# Substitutions in an antibody Fv against a cupin domain protein

The target was an (S)-ureidoglycine aminohydrolase cupin domain-containing protein from Rhodospirillales: MSAKLIRFGSNPPPVETGEPGNIVAGQPKTKLQNYYTDPTGQFFSGIWECSPGKWRVNYGEEEFCAILSGKAILTDSDGHAETFAAGDAFIIPKGFTGTWETVEAVRKWYAIFEPKS

The starting Fv was: VH: EVQLVQSGAEVKKPGESLKISCKGSGYFLNFMYIGWVRQMPGKGLEWMGIIQVAKSDTRYSPSFQGQVTISADKSITTAYLQWSSLKASDTAMYYCARVVETENGELFVLWGQGTLVTVSS VL: DIVMTQTPLSSPVTLGQPASISCRSSQSLLNSNGVNALSWLQQRPGQPPRLLIYEASTRFSGVPDRFSGSGAGTDFTLKISRVEAEDVGVYYCMQTLQDPYTFGGGTKVEIK

The two are predicted to dock like this:
Amino acid sequence: MSAKLIRFGSNPPPVETGEPGNIVAGQPKTKLQNYYTDPTGQFFSGIWECSPGKWRVNYGEEEFCAILSGKAILTDSDGHAETFAAGDAFIIPKGFTGTWETVEAVRKWYAIFEPKS
Amino acid sequence: EVQLVQSGAEVKKPGESLKISCKGSGYFLNFMYIGWVRQMPGKGLEWMGIIQVAKSDTRYSPSFQGQVTISADKSITTAYLQWSSLKASDTAMYYCARVVETENGELFVLWGQGTLVTVSS
Amino acid sequence: DIVMTQTPLSSPVTLGQPASISCRSSQSLLNSNGVNALSWLQQRPGQPPRLLIYEASTRFSGVPDRFSGSGAGTDFTLKISRVEAEDVGVYYCMQTLQDPYTFGGGTKVEIK
Repeated sequence: MSAKLIRFGSNPPPVETGEPGNIVAGQPKTKLQNYYTDPTGQFFSGIWECSPGKWRVNYGEEEFCAILSGKAILTDSDGHAETFAAGDAFIIPKGFTGTWETVEAVRKWYAIFEPKS
Repeated sequence: EVQLVQSGAEVKKPGESLKISCKGSGYFLNFMYIGWVRQMPGKGLEWMGIIQVAKSDTRYSPSFQGQVTISADKSITTAYLQWSSLKASDTAMYYCARVVETENGELFVLWGQGTLVTVSS
Repeated sequence: DIVMTQTPLSSPVTLGQPASISCRSSQSLLNSNGVNALSWLQQRPGQPPRLLIYEASTRFSGVPDRFSGSGAGTDFTLKISRVEAEDVGVYYCMQTLQDPYTFGGGTKVEIK
């Protein structure tokens, strides 16, 4: 069977709800629609949303982010912070440690590579 | 084609202990819920319980509470189902399933290949 | 506990013809959001269950459009518009409105 293109918004997956671990401020709530996982289980892509709040992160995967709306601040372990808002795109590389803060409710596209051991 | 990987089939005697496993994806750890479902030979499906892997928060069906232990190891994204003392009536196929929580309830969206447990003297 | 009753127990069908499976719950499956917490699963011979329909009528990703769900409250129907050889198996309805989650007894679809 040949692979088919997947358009975000068409035949949407269920909206998963949750909250991040290691919360340091606020009560962030997340929503996730993962549109694609490749056959090896290493590549993921979809839509993520989050309400205001802040938590500690430690990335074991590579992530591409494109912010559609809202505002987030990522701070690394040295205390260097960057703010991302609608129209911004960035990479969170494997090994990034620090904090994610959702300042205004965020909606983003993501693409993730998670290597298998 | 299986996207949750369960441990292999088991042949046991009554009174023996057993722990079977279900390994899932490492991404989405905070969204990883694993449900366990029993299917006795020639019978339908029975919900046993659900665990949120990251927090080890567990819910049991009343029929199985106290009869089995559901646990998880979040470092390897694995859920477990275990018995301290098997009975012949525990002979069944055991499925794990990835459960997603939505604002409209929980959905069993992906099922493991199953682990056959046979308990006979 | 919510009791789920399926009919028929067995549904032999001719290839290319429709099949219809009924599921009745002992109480309404409508949740506080106005959504019916009813799913349909397919279990092909020798295989694990597979999600077909959730929220009574929403088709899960990758499920062919010949499968459709309808109904509300206590009465639900799964339809296969044109049965194919790969549709042989047992179909279960499942409620996830409240613990313990419960399944119907299953309906075997087979080719005659």

H: and L: mark the binder's heavy and light chains, and unprefixed residues belong to the target. Numbering is sequential along each chain.

The site had two parts. CDR-H1 lay against a largely hydrophobic strand surface around Leu32, Phe44 and Ile112, while the stretch from Pro14 to Pro20 met all three heavy-chain CDRs and, at Pro14, the light chain. All structures were predicted, and the binding outcomes were computed from them rather than measured.

## Trial 1: H:A54H and H:E101A

H:Ala54 in CDR-H2 had no steady contact, and H:Glu101 in CDR-H3 held Thr17 through backbone hydrogen bonds. The variant was predicted to be a stronger binder than the start and became the baseline, the design on which further substitutions were made.

H:Ala101 kept those bonds, and H:His54 found no steady partner. Removing a negative charge near the acidic Glu16 and Glu19 may have helped, but neither substitution was tested alone.

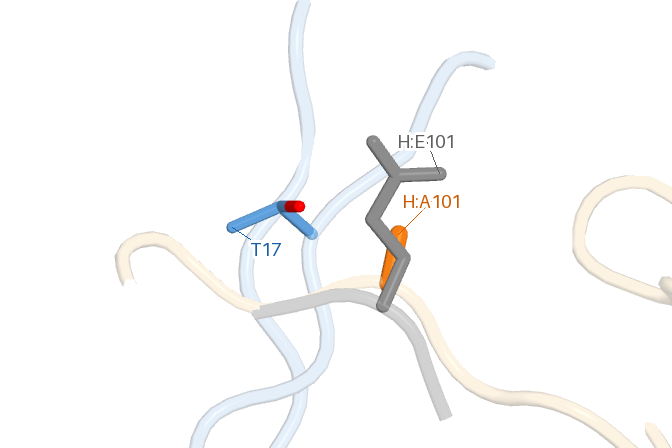
H:E101A beside Thr17, with the old side chain gray, the new one orange and the target blue. These views use one predicted model apiece and draw its polar contacts as dashes; the discussion ignores those that don't recur across predictions.

## Trial 2: H:N30Y and H:T102V

H:Asn30 in CDR-H1 only grazed Glu19, and H:Thr102 in CDR-H3 rested against Val15. In the modelled complex, the variant bound far less favorably than the baseline and was dropped.

H:Tyr30 lay against Pro20, and H:Val102 still met Val15. These contacts did not explain so large a loss.

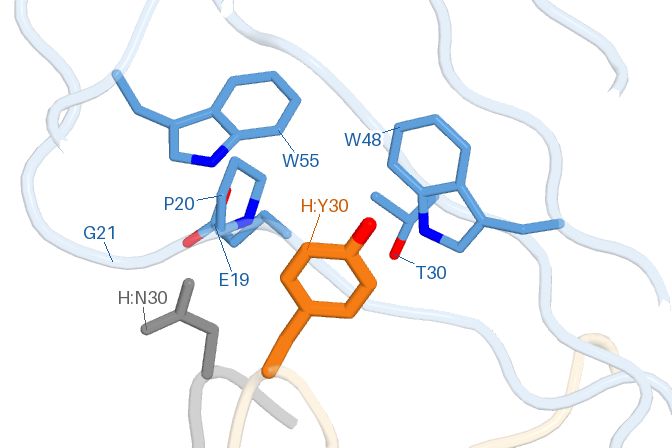
H:N30Y with Glu19, Pro20, Gly21 and Thr30.

## Trial 3: H:A101N and H:L107F

In CDR-H3, H:Ala101 bonded to Thr17 through its backbone, and H:Leu107 touched Pro14. The substitutions made for an essentially unchanged binder in the prediction, so the baseline stayed.

H:Asn101 added a hydrogen bond to Thr17, and H:Phe107 remained on Pro14. The pose shifted and H:Tyr27 gained Glu16, but L:Phe60 left Pro14, so gains and losses may have cancelled.

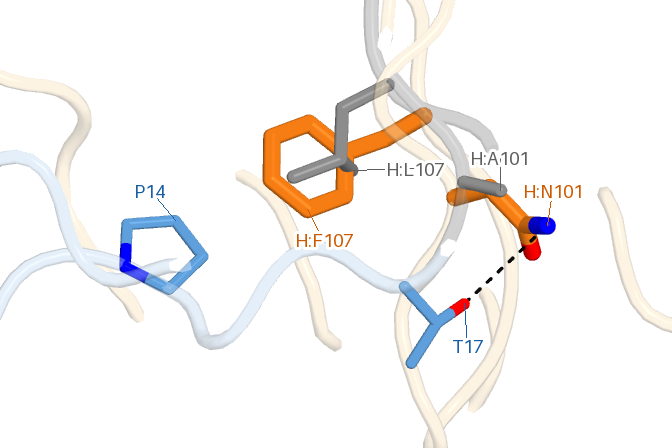
H:A101N and H:L107F with Pro14 and Thr17.

## Trial 4: H:N30E and H:V100A

H:Asn30 brushed Glu19, while H:Val100 in CDR-H3 sat against Glu16. After these substitutions, the binder showed a predicted gain in affinity, and both were carried forward.

H:Glu30 hydrogen-bonded to Thr30 and the Glu19 backbone. H:Ala100 still touched Glu16, which gained a hydrogen bond from H:Tyr27. Glutamate probably reached donors that the shorter asparagine could not, though the smaller alanine may also have made room around Glu16.

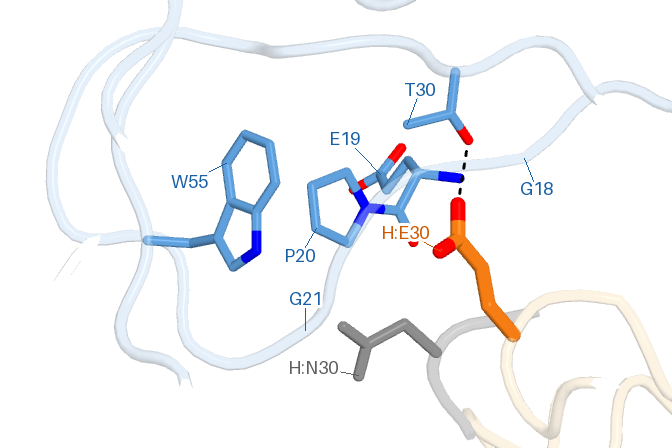
H:N30E with Gly18, Glu19, Pro20 and Thr30.

## Trial 5: H:F28I and H:F31M

In CDR-H1, H:Phe28 contacted Leu32, Asn34, Phe44, Tyr110 and Ile112, and H:Phe31 covered Glu16 to Gly18 and Leu32. The variant was computed to be a weaker binder and was set aside.

H:Ile28 missed Ile112, and H:Met31 touched only Gly18 and Glu19. H:Tyr27 and H:Glu30 each lost a hydrogen bond, suggesting that the whole loop sat less well.

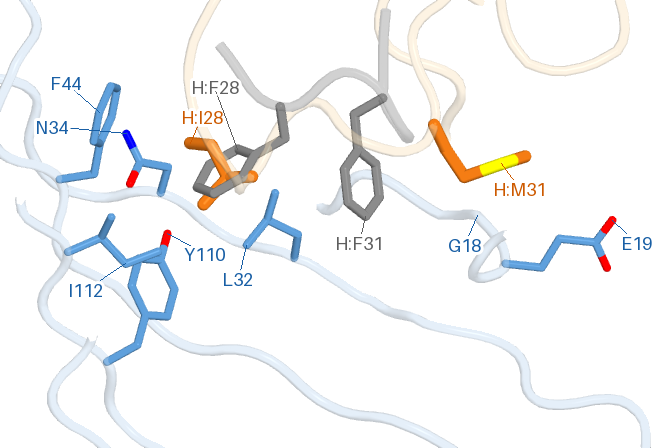
H:F28I and H:F31M with Gly18, Glu19, Leu32, Phe44 and Ile112.

## Trial 6: H:Y27S and H:F28Y

H:Tyr27 in CDR-H1 hydrogen-bonded to Glu16 and leaned on Leu32 and Asn34, beside H:Phe28 on the hydrophobic patch. In complex with the target, the variant was predicted to bind less favorably, and the baseline stood.

The pose shifted, with H:Ser27 bonding to Glu61 and H:Tyr28 retaining only Leu32 and Ile112. H:Glu30 lost both hydrogen bonds. Serine was plausibly too small to replace the ring's packing.

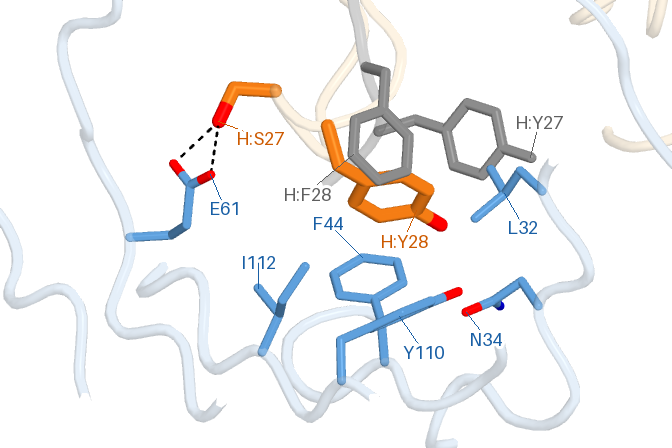
H:Y27S and H:F28Y with Leu32, Phe44, Glu61 and Ile112, the old binder overlaid on the new pose.

## Trial 7: H:F28L and H:A101K

H:Phe28 occupied the hydrophobic patch, and H:Ala101 paired with the Thr17 backbone. These substitutions made for a better predicted binder, which became the baseline.

H:Leu28 kept Leu32, Phe44, Tyr110 and Ile112, H:Lys101 kept the backbone bonds, and the H:Gly26 backbone gained a bond to Thr37. Leucine may have let the loop settle, or lysine may have suited the acidic surroundings.

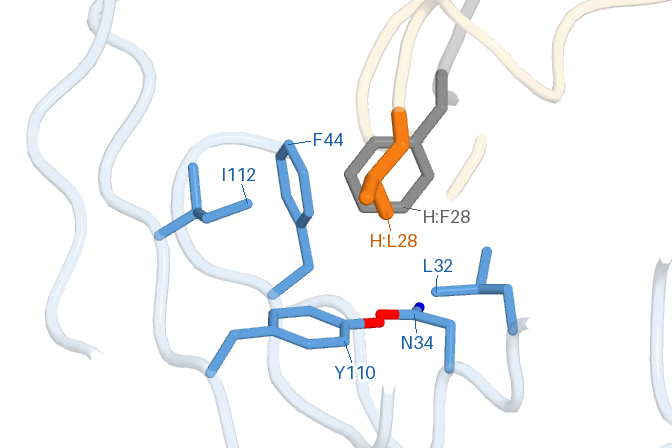
H:F28L with Leu32, Asn34, Phe44, Tyr110 and Ile112.

## Trial 8: H:L28F and H:E30T

H:Leu28 spanned the patch, and H:Glu30 bonded to Thr30 and the Glu19 backbone. After the change, the binder showed a computed loss in affinity and was not kept.

H:Phe28 reached only Phe44 and Ile112, and H:Thr30 had no lasting contact. Threonine was probably too short to replace glutamate, although the restored phenylalanine could have shared the cost.

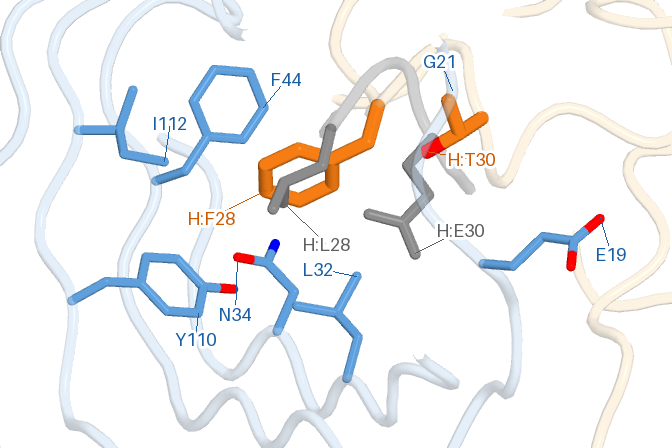
H:L28F and H:E30T with Glu19, Leu32, Phe44 and Ile112.

## Trial 9: H:E30H and H:F31Y

H:Glu30 bridged Glu19 and Thr30, while H:Phe31 lay over Glu16, Thr17 and Leu32. This variant was predicted to be a weaker binder, leaving the baseline in place.

H:His30 bonded to the Gly21 backbone, and H:Tyr31 to Thr30 and Trp48. The new bonds apparently did not repay the loss of glutamate's bonds and of heavy-chain contacts with Thr37 and Asp38.

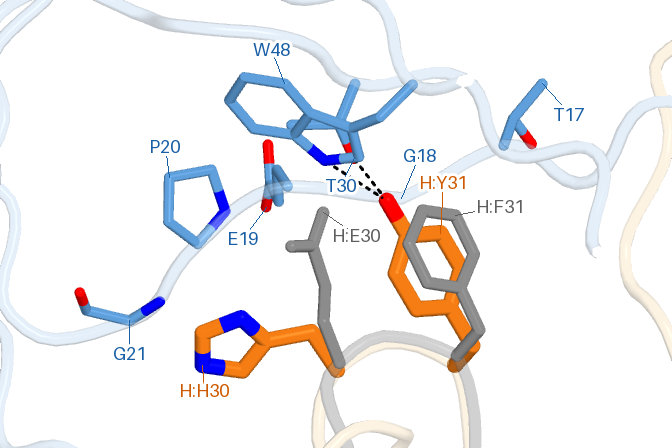
H:E30H and H:F31Y with Glu19, Gly21, Thr30 and Trp48.

## Trial 10: H:H54S and H:T58I

In CDR-H2, H:His54 by now bonded to the Gly21 backbone, whereas H:Thr58 had no steady contact. The modelled variant bound about as favorably as the baseline, which was retained.

Neither new residue engaged the target steadily, but H:Lys55 gained a bond to the Glu19 backbone. The histidine's bond therefore seemed minor or replaceable.

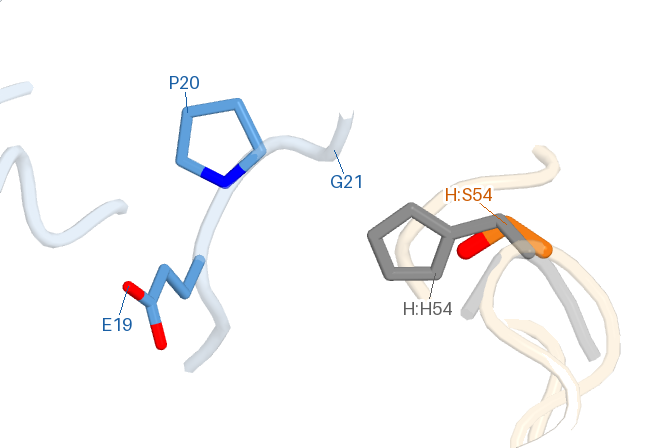
H:H54S with Glu19, Pro20 and Gly21.

## Trial 11: H:F31R and H:K101T

H:Phe31 covered Glu16, Thr17 and Leu32, and H:Lys101 held Thr17 through its backbone. The pair made for a worse binder in the prediction and was discarded.

H:Arg31 traded the ring's contacts for a salt bridge with Glu19, while H:Thr101 kept the backbone bonds. Lost packing was a likely cause, though removing the lysine may have contributed.

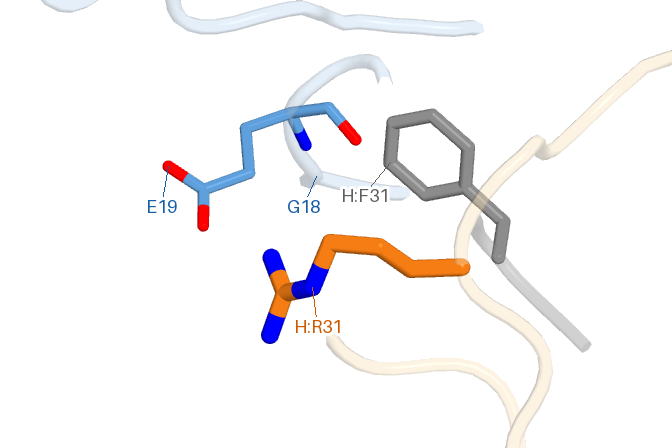
H:F31R with Gly18 and Glu19, the old binder overlaid on the new pose.

## Trial 12: H:E103R and L:Y54N

H:Glu103 in CDR-H3 formed a salt bridge with Lys31, and the framework residue L:Tyr54 rested on Pro14. After these substitutions, the binder showed a large predicted loss in affinity and was dropped.

The variant could not be placed reliably, so its contacts were unknown. Arginine might have repelled Lys31, and asparagine lacked the aromatic face that suits proline.

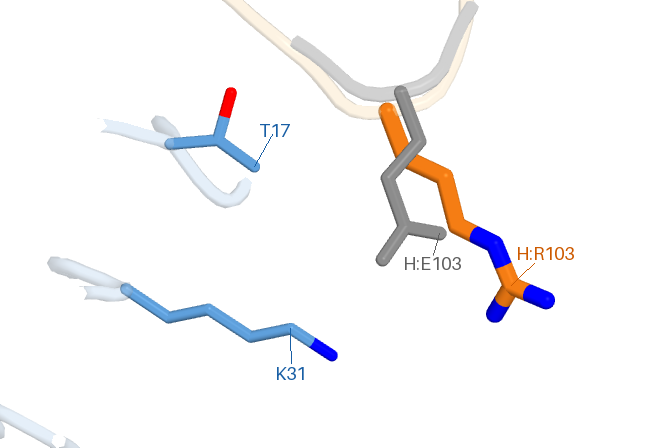
H:E103R with Thr17 and Lys31, the variant overlaid on the baseline's pose.

## Trial 13: H:Y27Q and H:K55I

H:Tyr27 touched Glu16, Leu32 and Asn34, and H:Lys55 in CDR-H2 formed a salt bridge with Glu19. The variant was computed to be a far weaker binder, and the baseline stayed.

H:Gln27 met only Glu114, and H:Ile55 had no steady partner. Losing ring packing and a charge pair together probably accounted for the drop.

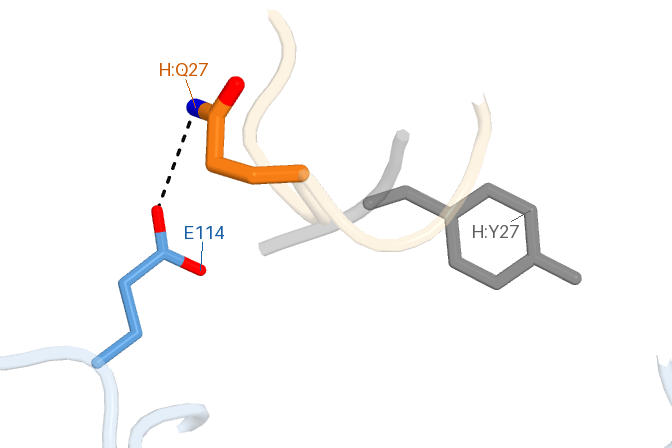
H:Y27Q with Glu114, the old binder overlaid on the new pose.

## Trial 14: H:Y27L and H:L28Y

H:Tyr27 lay on Glu16, Leu32 and Asn34, with H:Leu28 on the hydrophobic patch. In the modelled complex, the variant bound about as favorably as the baseline and was not adopted.

H:Leu27 covered Leu32, Asn34, Phe44 and Tyr110. H:Tyr28 kept most of the patch, reached Trp48 and hydrogen-bonded to Glu63 and Lys108. Compared with trial 6, this suggested that tyrosine was tolerated here when a hydrophobic neighbor covered Phe44.

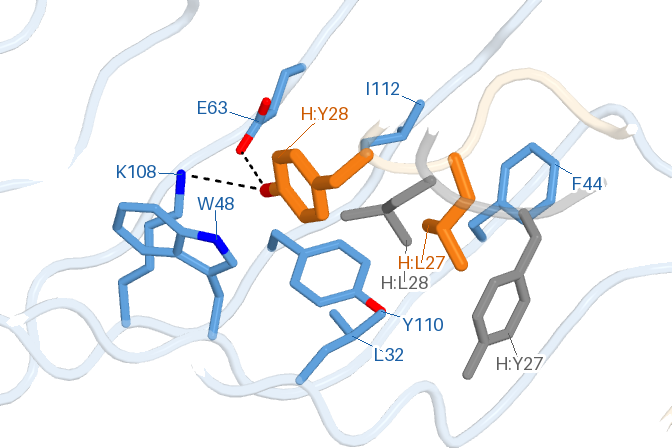
H:Y27L and H:L28Y with Leu32, Phe44, Trp48, Glu63 and Lys108.

## Trial 15: H:R98K and H:K101R

In CDR-H3, H:Arg98 formed a salt bridge with Glu16, and H:Lys101 paired with Thr17. After the swaps, the binder showed rough parity in predicted affinity, so the baseline remained.

H:Lys98 kept the salt bridge and H:Arg101 the backbone bonds. Conserving both charges presumably left little to change.

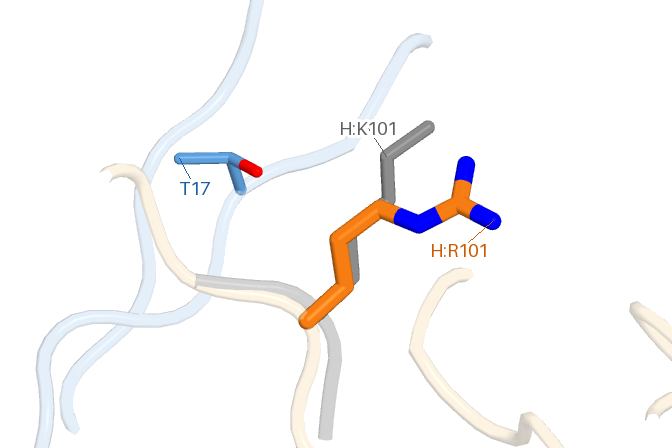
H:K101R beside Thr17.

## The final design and what the predictions favored

The best design came from trial 7: VH: EVQLVQSGAEVKKPGESLKISCKGSGYLLEFMYIGWVRQMPGKGLEWMGIIQVHKSDTRYSPSFQGQVTISADKSITTAYLQWSSLKASDTAMYYCARVAKTENGELFVLWGQGTLVTVSS VL: DIVMTQTPLSSPVTLGQPASISCRSSQSLLNSNGVNALSWLQQRPGQPPRLLIYEASTRFSGVPDRFSGSGAGTDFTLKISRVEAEDVGVYYCMQTLQDPYTFGGGTKVEIK

It carried H:F28L, H:N30E, H:A54H, H:V100A and H:E101K, and was predicted to bind far better than the start.

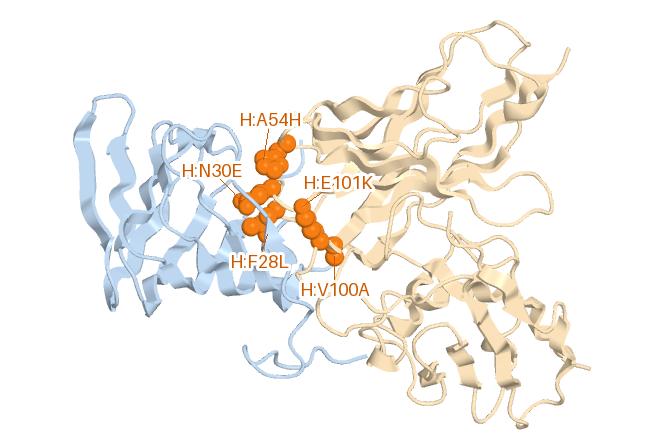
The final complex, with the target pale blue, the binder pale orange and the substituted side chains as orange spheres.

Because substitutions came in pairs, preferences at single positions remained inferences. In CDR-H1, the predictions favored substantial nonpolar surface at H:27 and H:28 over Leu32, Phe44, Tyr110 and Ile112, with tyrosine and leucine working in either order. They also favored H:Glu30 reaching Thr30 and the Glu19 backbone, and H:Phe31 across Glu16, Thr17 and Leu32.

Elsewhere, the favored designs matched charges: H:Lys55 with Glu19, arginine or lysine at H:98 with Glu16, and H:Glu103 with Lys31. They kept L:Tyr54 and a hydrophobic H:107 on Pro14. H:101 held Thr17 through its backbone whatever the side chain, with lysine or arginine in the top designs.

The predictions argued against serine or glutamine at H:27, replacing H:Glu30 or H:Phe31, breaking the charge pairs and removing the ring at L:54. New hydrogen bonds or salt bridges brought no predicted gain when they came at the expense of those anchors.